# Interface chemistry of an antibody Fv against a DUF6228 family protein

This site on a DUF6228 family protein from Pseudomonadaceae mixes charged side chains, mostly acidic, with aromatic and aliphatic ones. A binder must cover the nonpolar surface without stranding polar groups away from water or a partner.

Target: MFAIHSTESGNTLIFDDVQGDYFSVCFSSSAQSVKREVWAYTDAYGLANLFEYLASHELPWQTSEKWESIEGEFMLEATCNYRGIVNFKVSISNLGITEPWKFEGNICTELGQLPALAKSARQFFGVSAG

Starting Fv: VH: QVQLQESGPGLVKPSETLSLTCTVSGFSVSDYVSHWVRQAPGKGLEWLGVIGLNGRTNYNTPFTSRLTISVDTSKNQFSLKLSSVTAADTAVYYCARSLDHILDHWGQGTLVTVSS VL: EIVLTQSPDFQSVTPKEKVTITCRASQSVSKYLHWYQQKPDQSPKLLIKHATELVSGIPSRFSGSGSGTDFTLTINSLEAEDAATYYCQQQFNMPLTFGQGTKLEIK

Predicted structure:
Amino acid sequence: MFAIHSTESGNTLIFDDVQGDYFSVCFSSSAQSVKREVWAYTDAYGLANLFEYLASHELPWQTSEKWESIEGEFMLEATCNYRGIVNFKVSISNLGITEPWKFEGNICTELGQLPALAKSARQFFGVSAG
Amino acid sequence: QVQLQESGPGLVKPSETLSLTCTVSGFSVSDYVSHWVRQAPGKGLEWLGVIGLNGRTNYNTPFTSRLTISVDTSKNQFSLKLSSVTAADTAVYYCARSLDHILDHWGQGTLVTVSS
Amino acid sequence: EIVLTQSPDFQSVTPKEKVTITCRASQSVSKYLHWYQQKPDQSPKLLIKHATELVSGIPSRFSGSGSGTDFTLTINSLEAEDAATYYCQQQFNMPLTFGQGTKLEIK
């Protein structure tokens, strides 16, 4: 399990249950929980690489950095303001069913938390202990 | 009505590049993942590769050096180029789409014969 | 890559019979196993998704079962129009792979 806990609220984003080219993602707040199976094919290490890249920044950055699944059911986008507050914008959807839905939410953390998140992401997304 | 249609030359000379286009209607190429699959005469199905909504491509191992898949969203089309063809590349070529991890619609198929 | 082995390769059947086709995966594919029907000179048509889910518009005589490594496609009362080649396909790990096919003929 790999989890992002908001520094601003009780919101969480939890990654779990890696099977083949798939993982499960769940966004949770006090009012709701949104869960989706995500197909990580073509870029199975992409989220781990994103967190490693974010953690390489000792200072706030100006760009938006993101990962998105090949079928668009999940997107994670990171921005950082001048005070070092990192915002993760989370999009989760199911568009291939009869009654499609979309969800968008946010989870904040701090620039100083990124090295720990990168380590946890690397351990979770199947980077072999070698 | 969801429809995919392959088009391109039916005959290609050895060592040249096979080029096909899939024109889609009833949906946008920007909303579905695009695949190419082929079937040699009398043989089974062979997945060639994919291009995702994020533009990422992946090709089946035998084709990694010869295959290019691309999308033209303005024309609602996606394409296949296979370089350095031989007689072993003679097959019916299908375009297909996927969403929710399933190849749910396929084109009619077009036979491409590689012959001198 | 994951190899899918179907059985039988060929079967001659009479209408109204129950037909069973098996697909064995070289490693677990969980539920990510799909079944297609291909009639002569036609493209493949999706019948069953995720091992057991009948696709909308497919006759209820078709059903799928199994998970992991062993899967079965069943036609409970075969009709003449069911003469075709049937393929299993996995999408658990890339590359996408298909079984070698099972050809059903009406006798």

The prefixes H: and L: mark the binder's heavy and light chains, each numbered sequentially; unprefixed residues belong to the target. Each round edits the reference, the best design so far. All structures and outcomes are computed, with no experimental confirmation.

Round 1. H:G52T adds a side chain where CDR-H2 only grazes Ile70. The edit probably leaves the Fv binding less tightly. No reliable pose emerges, but a branched residue may crowd this spot.

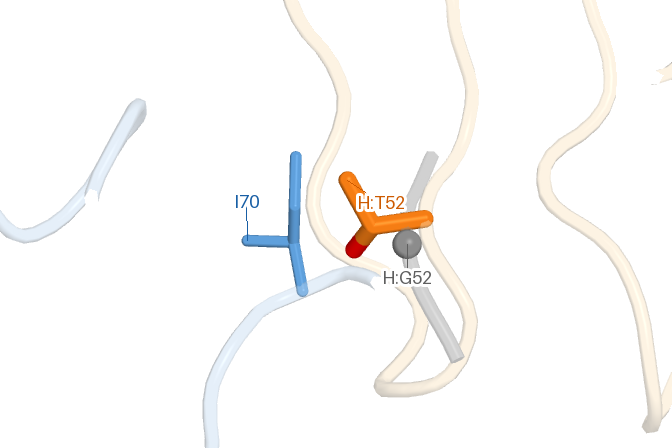
H:G52T beside Ile70, with the old residue gray, the new one orange and the target blue. Dashes in these pictures mark polar contacts in a single prediction; the discussion ignores those that don't recur across predictions.

Round 2. H:V33R + L:N93Q replaces a CDR-H1 valine resting against Ile70 and Glu71 and a CDR-L3 asparagine hydrogen-bonded to Asp21. Compared with the reference, the pair is predicted to reduce affinity sharply. The complex is not modelled confidently; arginine may be too long, but either edit could be responsible.

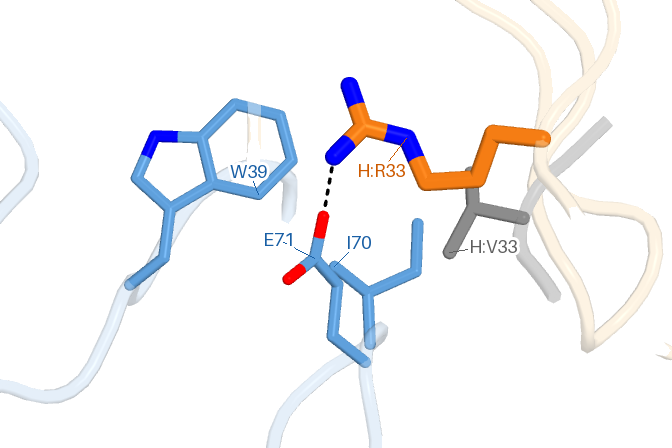
H:V33R with Trp39, Ile70 and Glu71.

Round 3. H:H101W enlarges a CDR-H3 histidine that contacts Tyr22 and Trp39 and hydrogen-bonds to Glu71 through both backbone and side chain. Of the two designs, the better predicted binder is the reference. The variant's placement is uncertain, though indole plausibly fits poorly where the smaller, more polar imidazole sits.

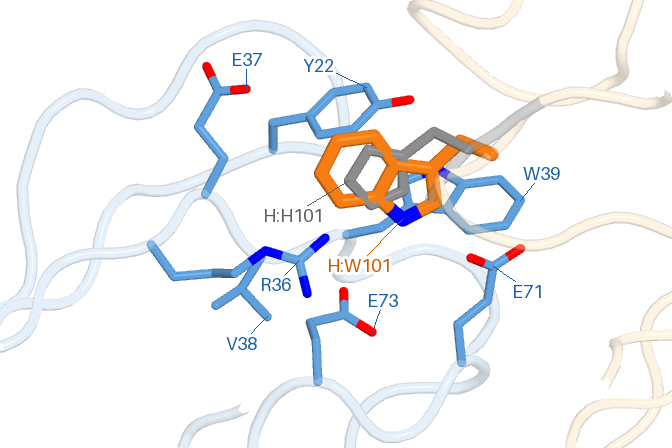
H:H101W among Tyr22, Trp39, Glu71 and Glu73.

Round 4. H:D100L replaces a CDR-H3 aspartate that forms a salt bridge with Arg36 and bonds through its backbone to Glu71. The Fv probably binds far less tightly. No dependable pose results; a bulky hydrocarbon may be ill suited to these charged surroundings.

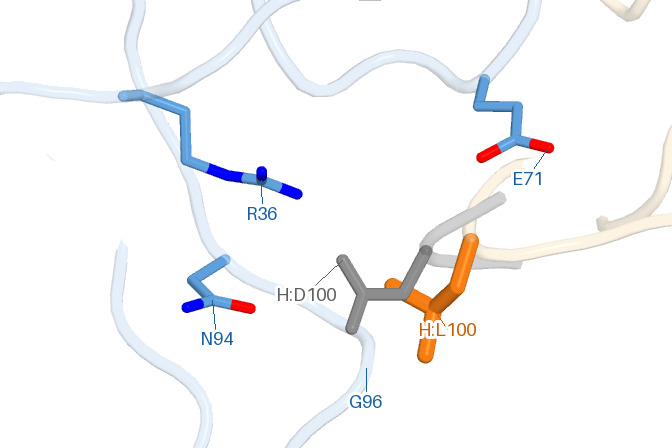
H:D100L near Arg36, Glu71 and Asn94.

Round 5. H:D100A trims the same partner of Arg36 to a methyl group. Relative to the reference, this is predicted to reduce affinity. The backbone bond to Glu71 survives, so alanine appears to fit while offering nothing in exchange for the lost salt bridge.

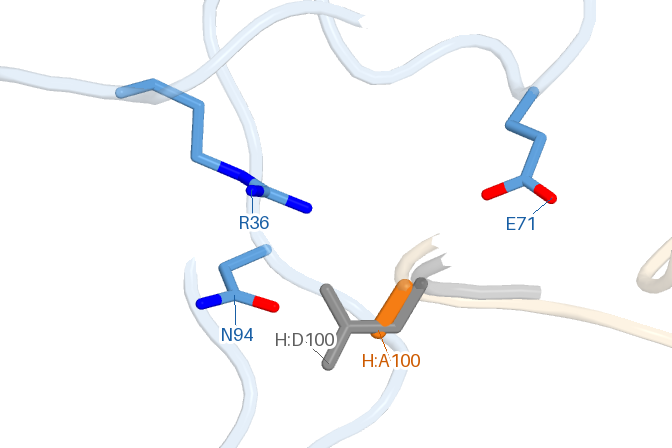
H:D100A near Arg36, Glu71 and Asn94.

Round 6. H:G52Y + H:S98Y replaces the glycine beside Ile70 and a CDR-H3 serine hydrogen-bonded to Glu71. The better predicted binder is the reference, by a wide margin. Either ring could obstruct the approach, but there is no trustworthy structure to show this.

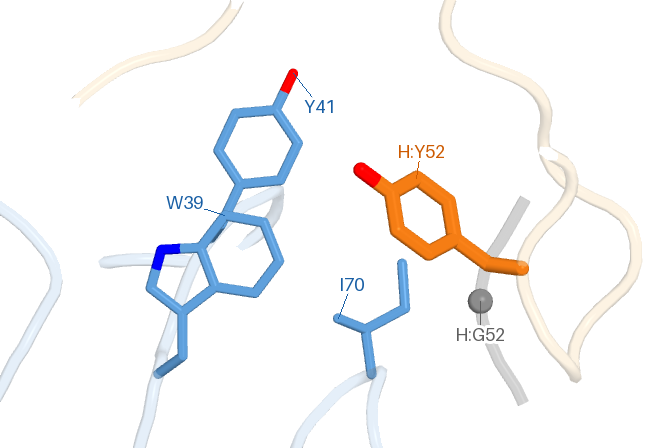
H:G52Y with Trp39, Tyr41 and Ile70.

Round 7. H:S98G + L:F92P alters that serine and a CDR-L3 phenylalanine that lies against Gln19 and Gly20 and shares a backbone hydrogen bond with Asp21. Binding probably becomes much weaker. The pose is unresolved; losing the hydroxyl, losing the ring or constraining the backbone with proline could each contribute.

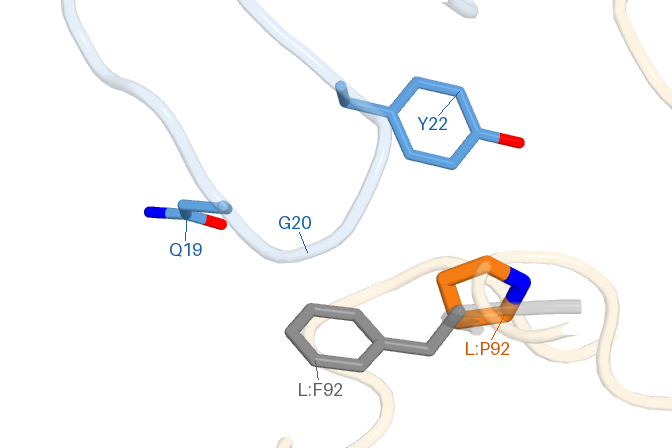
L:F92P beside Gln19, Gly20 and Tyr22.

Round 8. H:V50M lengthens a CDR-H2 valine that touches Ile70. Against the reference, the edit is predicted to reduce affinity greatly. No reliable contacts are available to explain this, although methionine's flexible chain may be the wrong shape for the surface.

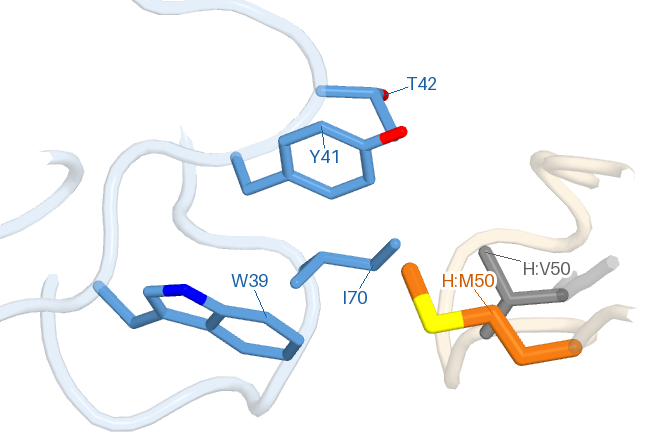
H:V50M with Trp39, Tyr41, Thr42 and Ile70.

Round 9. H:N54Y + H:H101L changes a CDR-H2 asparagine bonded to the Glu68 backbone and the histidine that meets Tyr22, Trp39 and Glu71. Of the two designs, the reference is expected to bind far better. The variant cannot be placed confidently. Leucine lacks histidine's polar ring, but its effect is inseparable from the tyrosine's.

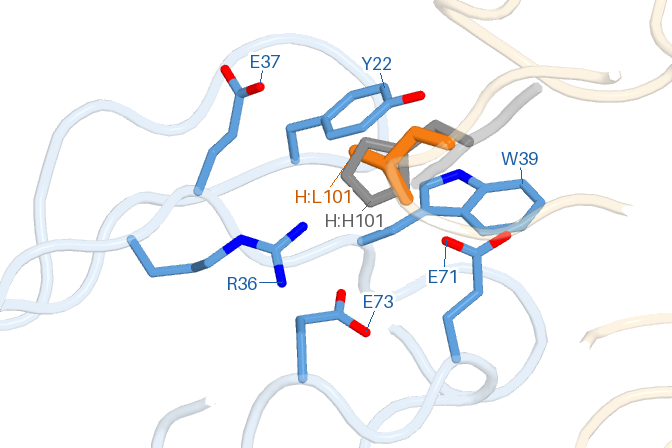
H:H101L among Tyr22, Trp39, Glu71 and Glu73.

Round 10. H:D100F substitutes an aromatic ring for the carboxylate paired with Arg36. This probably leaves the Fv binding much less tightly. The geometry is uncertain, but the result echoes leucine and suggests that nonpolar bulk is poorly tolerated here.

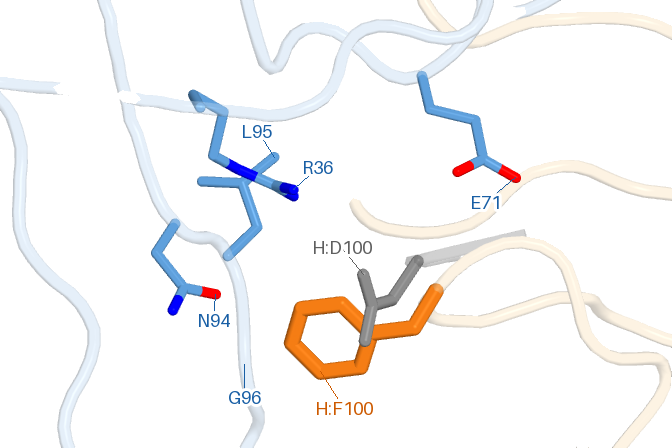
H:D100F near Arg36, Glu71, Asn94 and Gly96.

Round 11. H:G52Y, now alone, replaces the glycine that skims Ile70. Compared with the reference, it is predicted to reduce affinity severely. No convincing pose forms. Since tyrosine costs more than threonine, limited space is the likely cause.

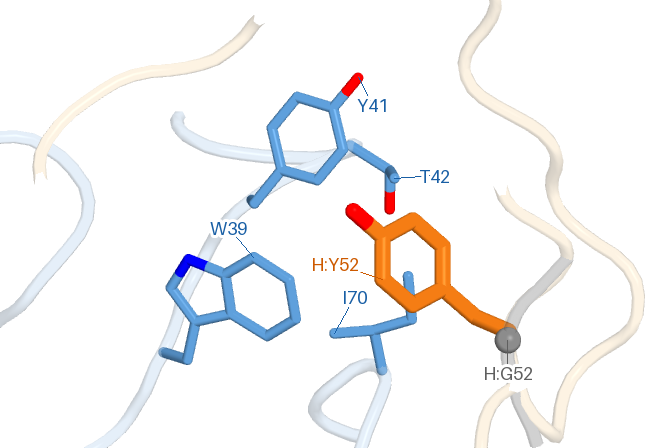
H:G52Y laid onto the earlier design's pose, with Trp39, Tyr41, Thr42 and Ile70.

Round 12. H:L99V shortens the CDR-H3 leucine lying against Leu95. Neither design is clearly the better predicted binder, so the edit is not kept. Valine touches Leu95 and Gly96, apparently preserving the nonpolar contact. Elsewhere, polar links form to Gln19 and Glu37, while H:Asn54 loses its bond to Glu68.

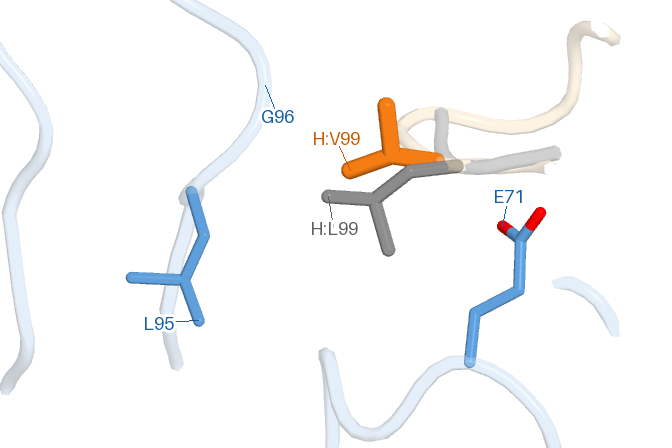
H:L99V with Glu71, Leu95 and Gly96.

Round 13. H:V33S places a hydroxyl where valine meets Ile70 and Glu71. The Fv probably binds about as tightly, and the starting design remains the reference. Serine still touches Ile70 and hydrogen-bonds to Glu71, while the H:His101 side chain switches from Glu71 to Glu73. These and several light-chain shifts seem to balance out.

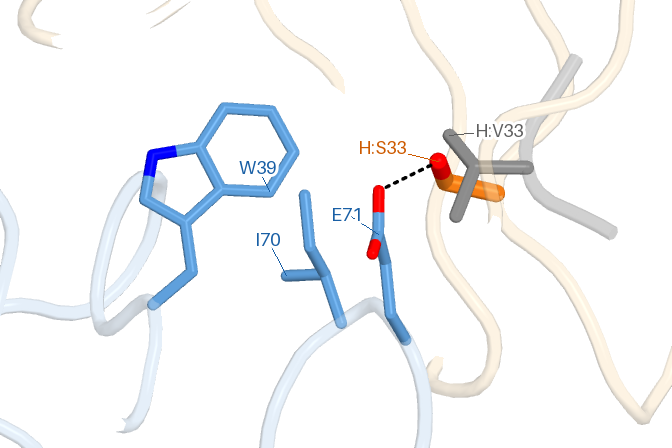
H:V33S with Trp39, Ile70 and Glu71.

Round 14. H:Y32G removes a CDR-H1 ring that has no consistent target contact. Relative to the reference, the edit is predicted to enhance affinity, and it is carried forward. Glycine makes no steady contact either, but H:Leu53 now meets Ile70, H:Asp100 bonds to Asn94 and H:His101 touches Glu37. Meanwhile, H:Asn54 leaves Glu68 and H:His101 loses its side-chain bond to Glu71. The benefit seems indirect, perhaps arising as neighbouring loops resettle.

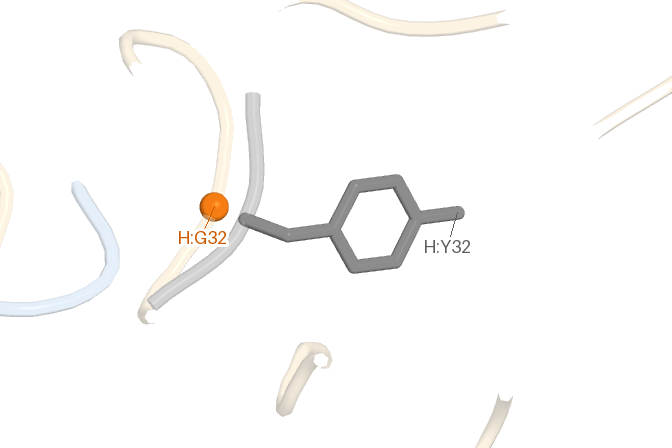
H:Y32G, with no target residue close enough to draw.

Round 15. H:V50F + H:I102T replaces a valine that now only brushes Tyr41 and a CDR-H3 isoleucine at the fringe of Glu71. The better predicted binder is the variant, which becomes the reference. Phenylalanine spans Trp39, Tyr41, Thr42 and Ile70, whereas threonine has no lasting contact. L:Lys49 gains a bond to the Gly96 backbone, and CDR-L3 loses its bonds to Asp21. A rigid ring may cover this largely nonpolar patch better than methionine, though the background differs from round 8 and neither edit is tested alone.

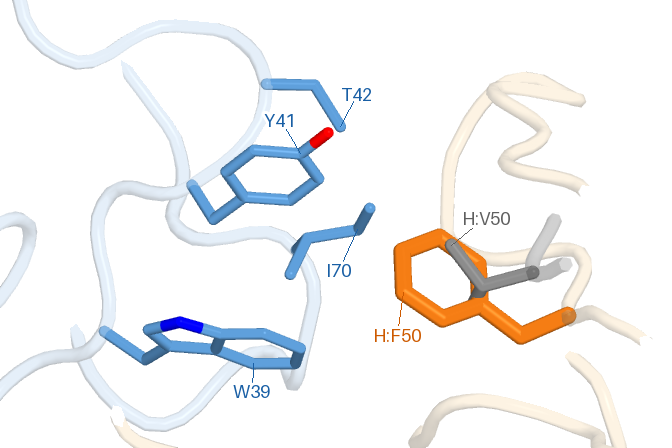
H:V50F with Trp39, Tyr41, Thr42 and Ile70.

Round 16. H:D100T replaces the aspartate, which now engages Asn94 and Gly96 as well as Arg36 and Glu71. The edit probably leaves the Fv binding more tightly, and it is kept. Threonine retains the backbone bond to Glu71 and the Gly96 contact but gives up Arg36 and Asn94. The H:Leu99 backbone now bonds to Arg36, and H:His101 settles against Val38 and Trp39, although bonds to the Glu37 and Gly96 backbones lapse. A compact polar residue may permit a rearrangement that repays the lost salt bridge; alanine, in the earlier background, shows no such compensation.

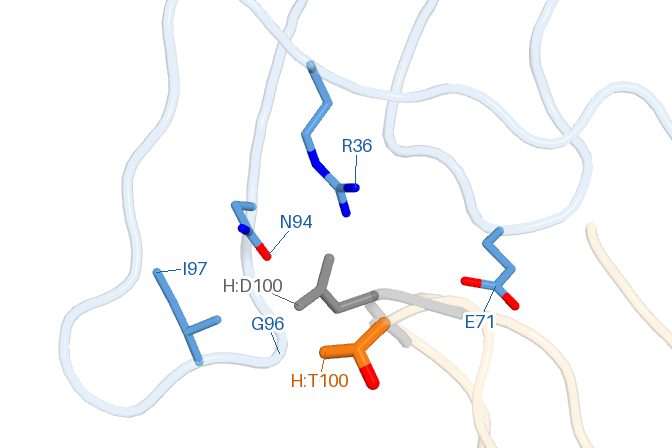
H:D100T near Arg36, Glu71, Asn94 and Gly96.

Round 17. H:L53Y enlarges a CDR-H2 leucine that contacts Glu68 and Ile70 and pairs backbone to backbone with the latter. Compared with the reference, it is predicted to reduce affinity and is dropped. Tyrosine keeps the packing and bonds to Glu68, and H:His101 regains its bond to Glu37. However, the backbone bond to Ile70 and that of H:Thr100 to Glu71 disappear, suggesting that the ring unseats the binder from this target loop.

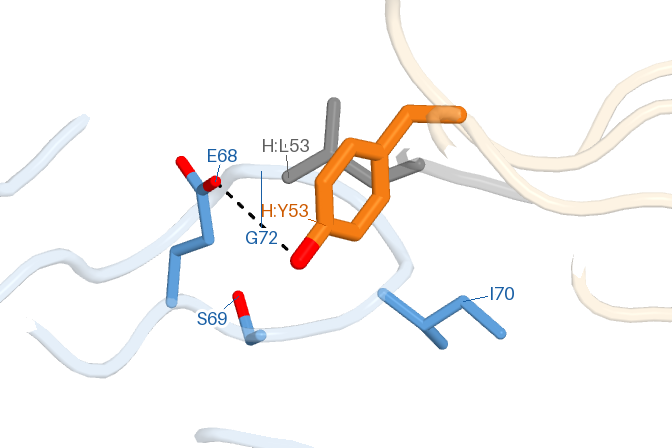
H:L53Y beside Glu68, Ser69, Ile70 and Gly72.

The best design overall comes from round 16 and carries H:Y32G + H:V50F + H:D100T + H:I102T. Its interface is modelled confidently, and it is predicted to bind far better than the start.

Final Fv: VH: QVQLQESGPGLVKPSETLSLTCTVSGFSVSDGVSHWVRQAPGKGLEWLGFIGLNGRTNYNTPFTSRLTISVDTSKNQFSLKLSSVTAADTAVYYCARSLTHTLDHWGQGTLVTVSS VL: EIVLTQSPDFQSVTPKEKVTITCRASQSVSKYLHWYQQKPDQSPKLLIKHATELVSGIPSRFSGSGSGTDFTLTINSLEAEDAATYYCQQQFNMPLTFGQGTKLEIK

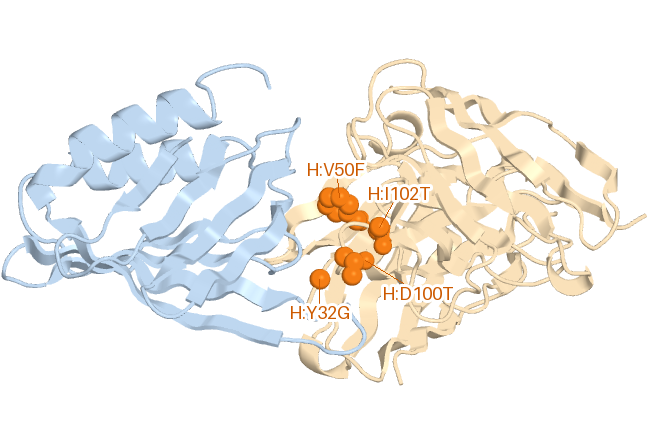
The final complex, with the target pale blue, the binder pale orange and side chains that differ from the start as orange spheres.

The predictions favor a binder that holds the target's Ile70–Glu71 loop through backbone hydrogen bonds, made in the final model by H:Gly32, H:Leu53, H:Thr100 and H:His101 and supported by the H:Ser98 hydroxyl. They favor ring packing around Trp39, from H:His101 and from H:Phe50, the latter tested only alongside H:Thr102. At the edges, H:Arg56 and L:Lys31 pair with Asp43 and Glu37, and L:Tyr32 and L:Phe92 cover Gln19, though none of these is tested individually.

Glycine is preferred at H:32 and H:52, and compact, polar threonine at H:100. H:33 accepts valine or serine, and H:99 leucine or valine. The changes to avoid are added bulk at H:52, large hydrophobes at H:100, methionine at H:50, tyrosine at H:53 and tryptophan at H:101. Overall, the predictions appear to reward close fit and intact backbone bonds to the Ile70–Glu71 loop more than retention of the Arg36 salt bridge.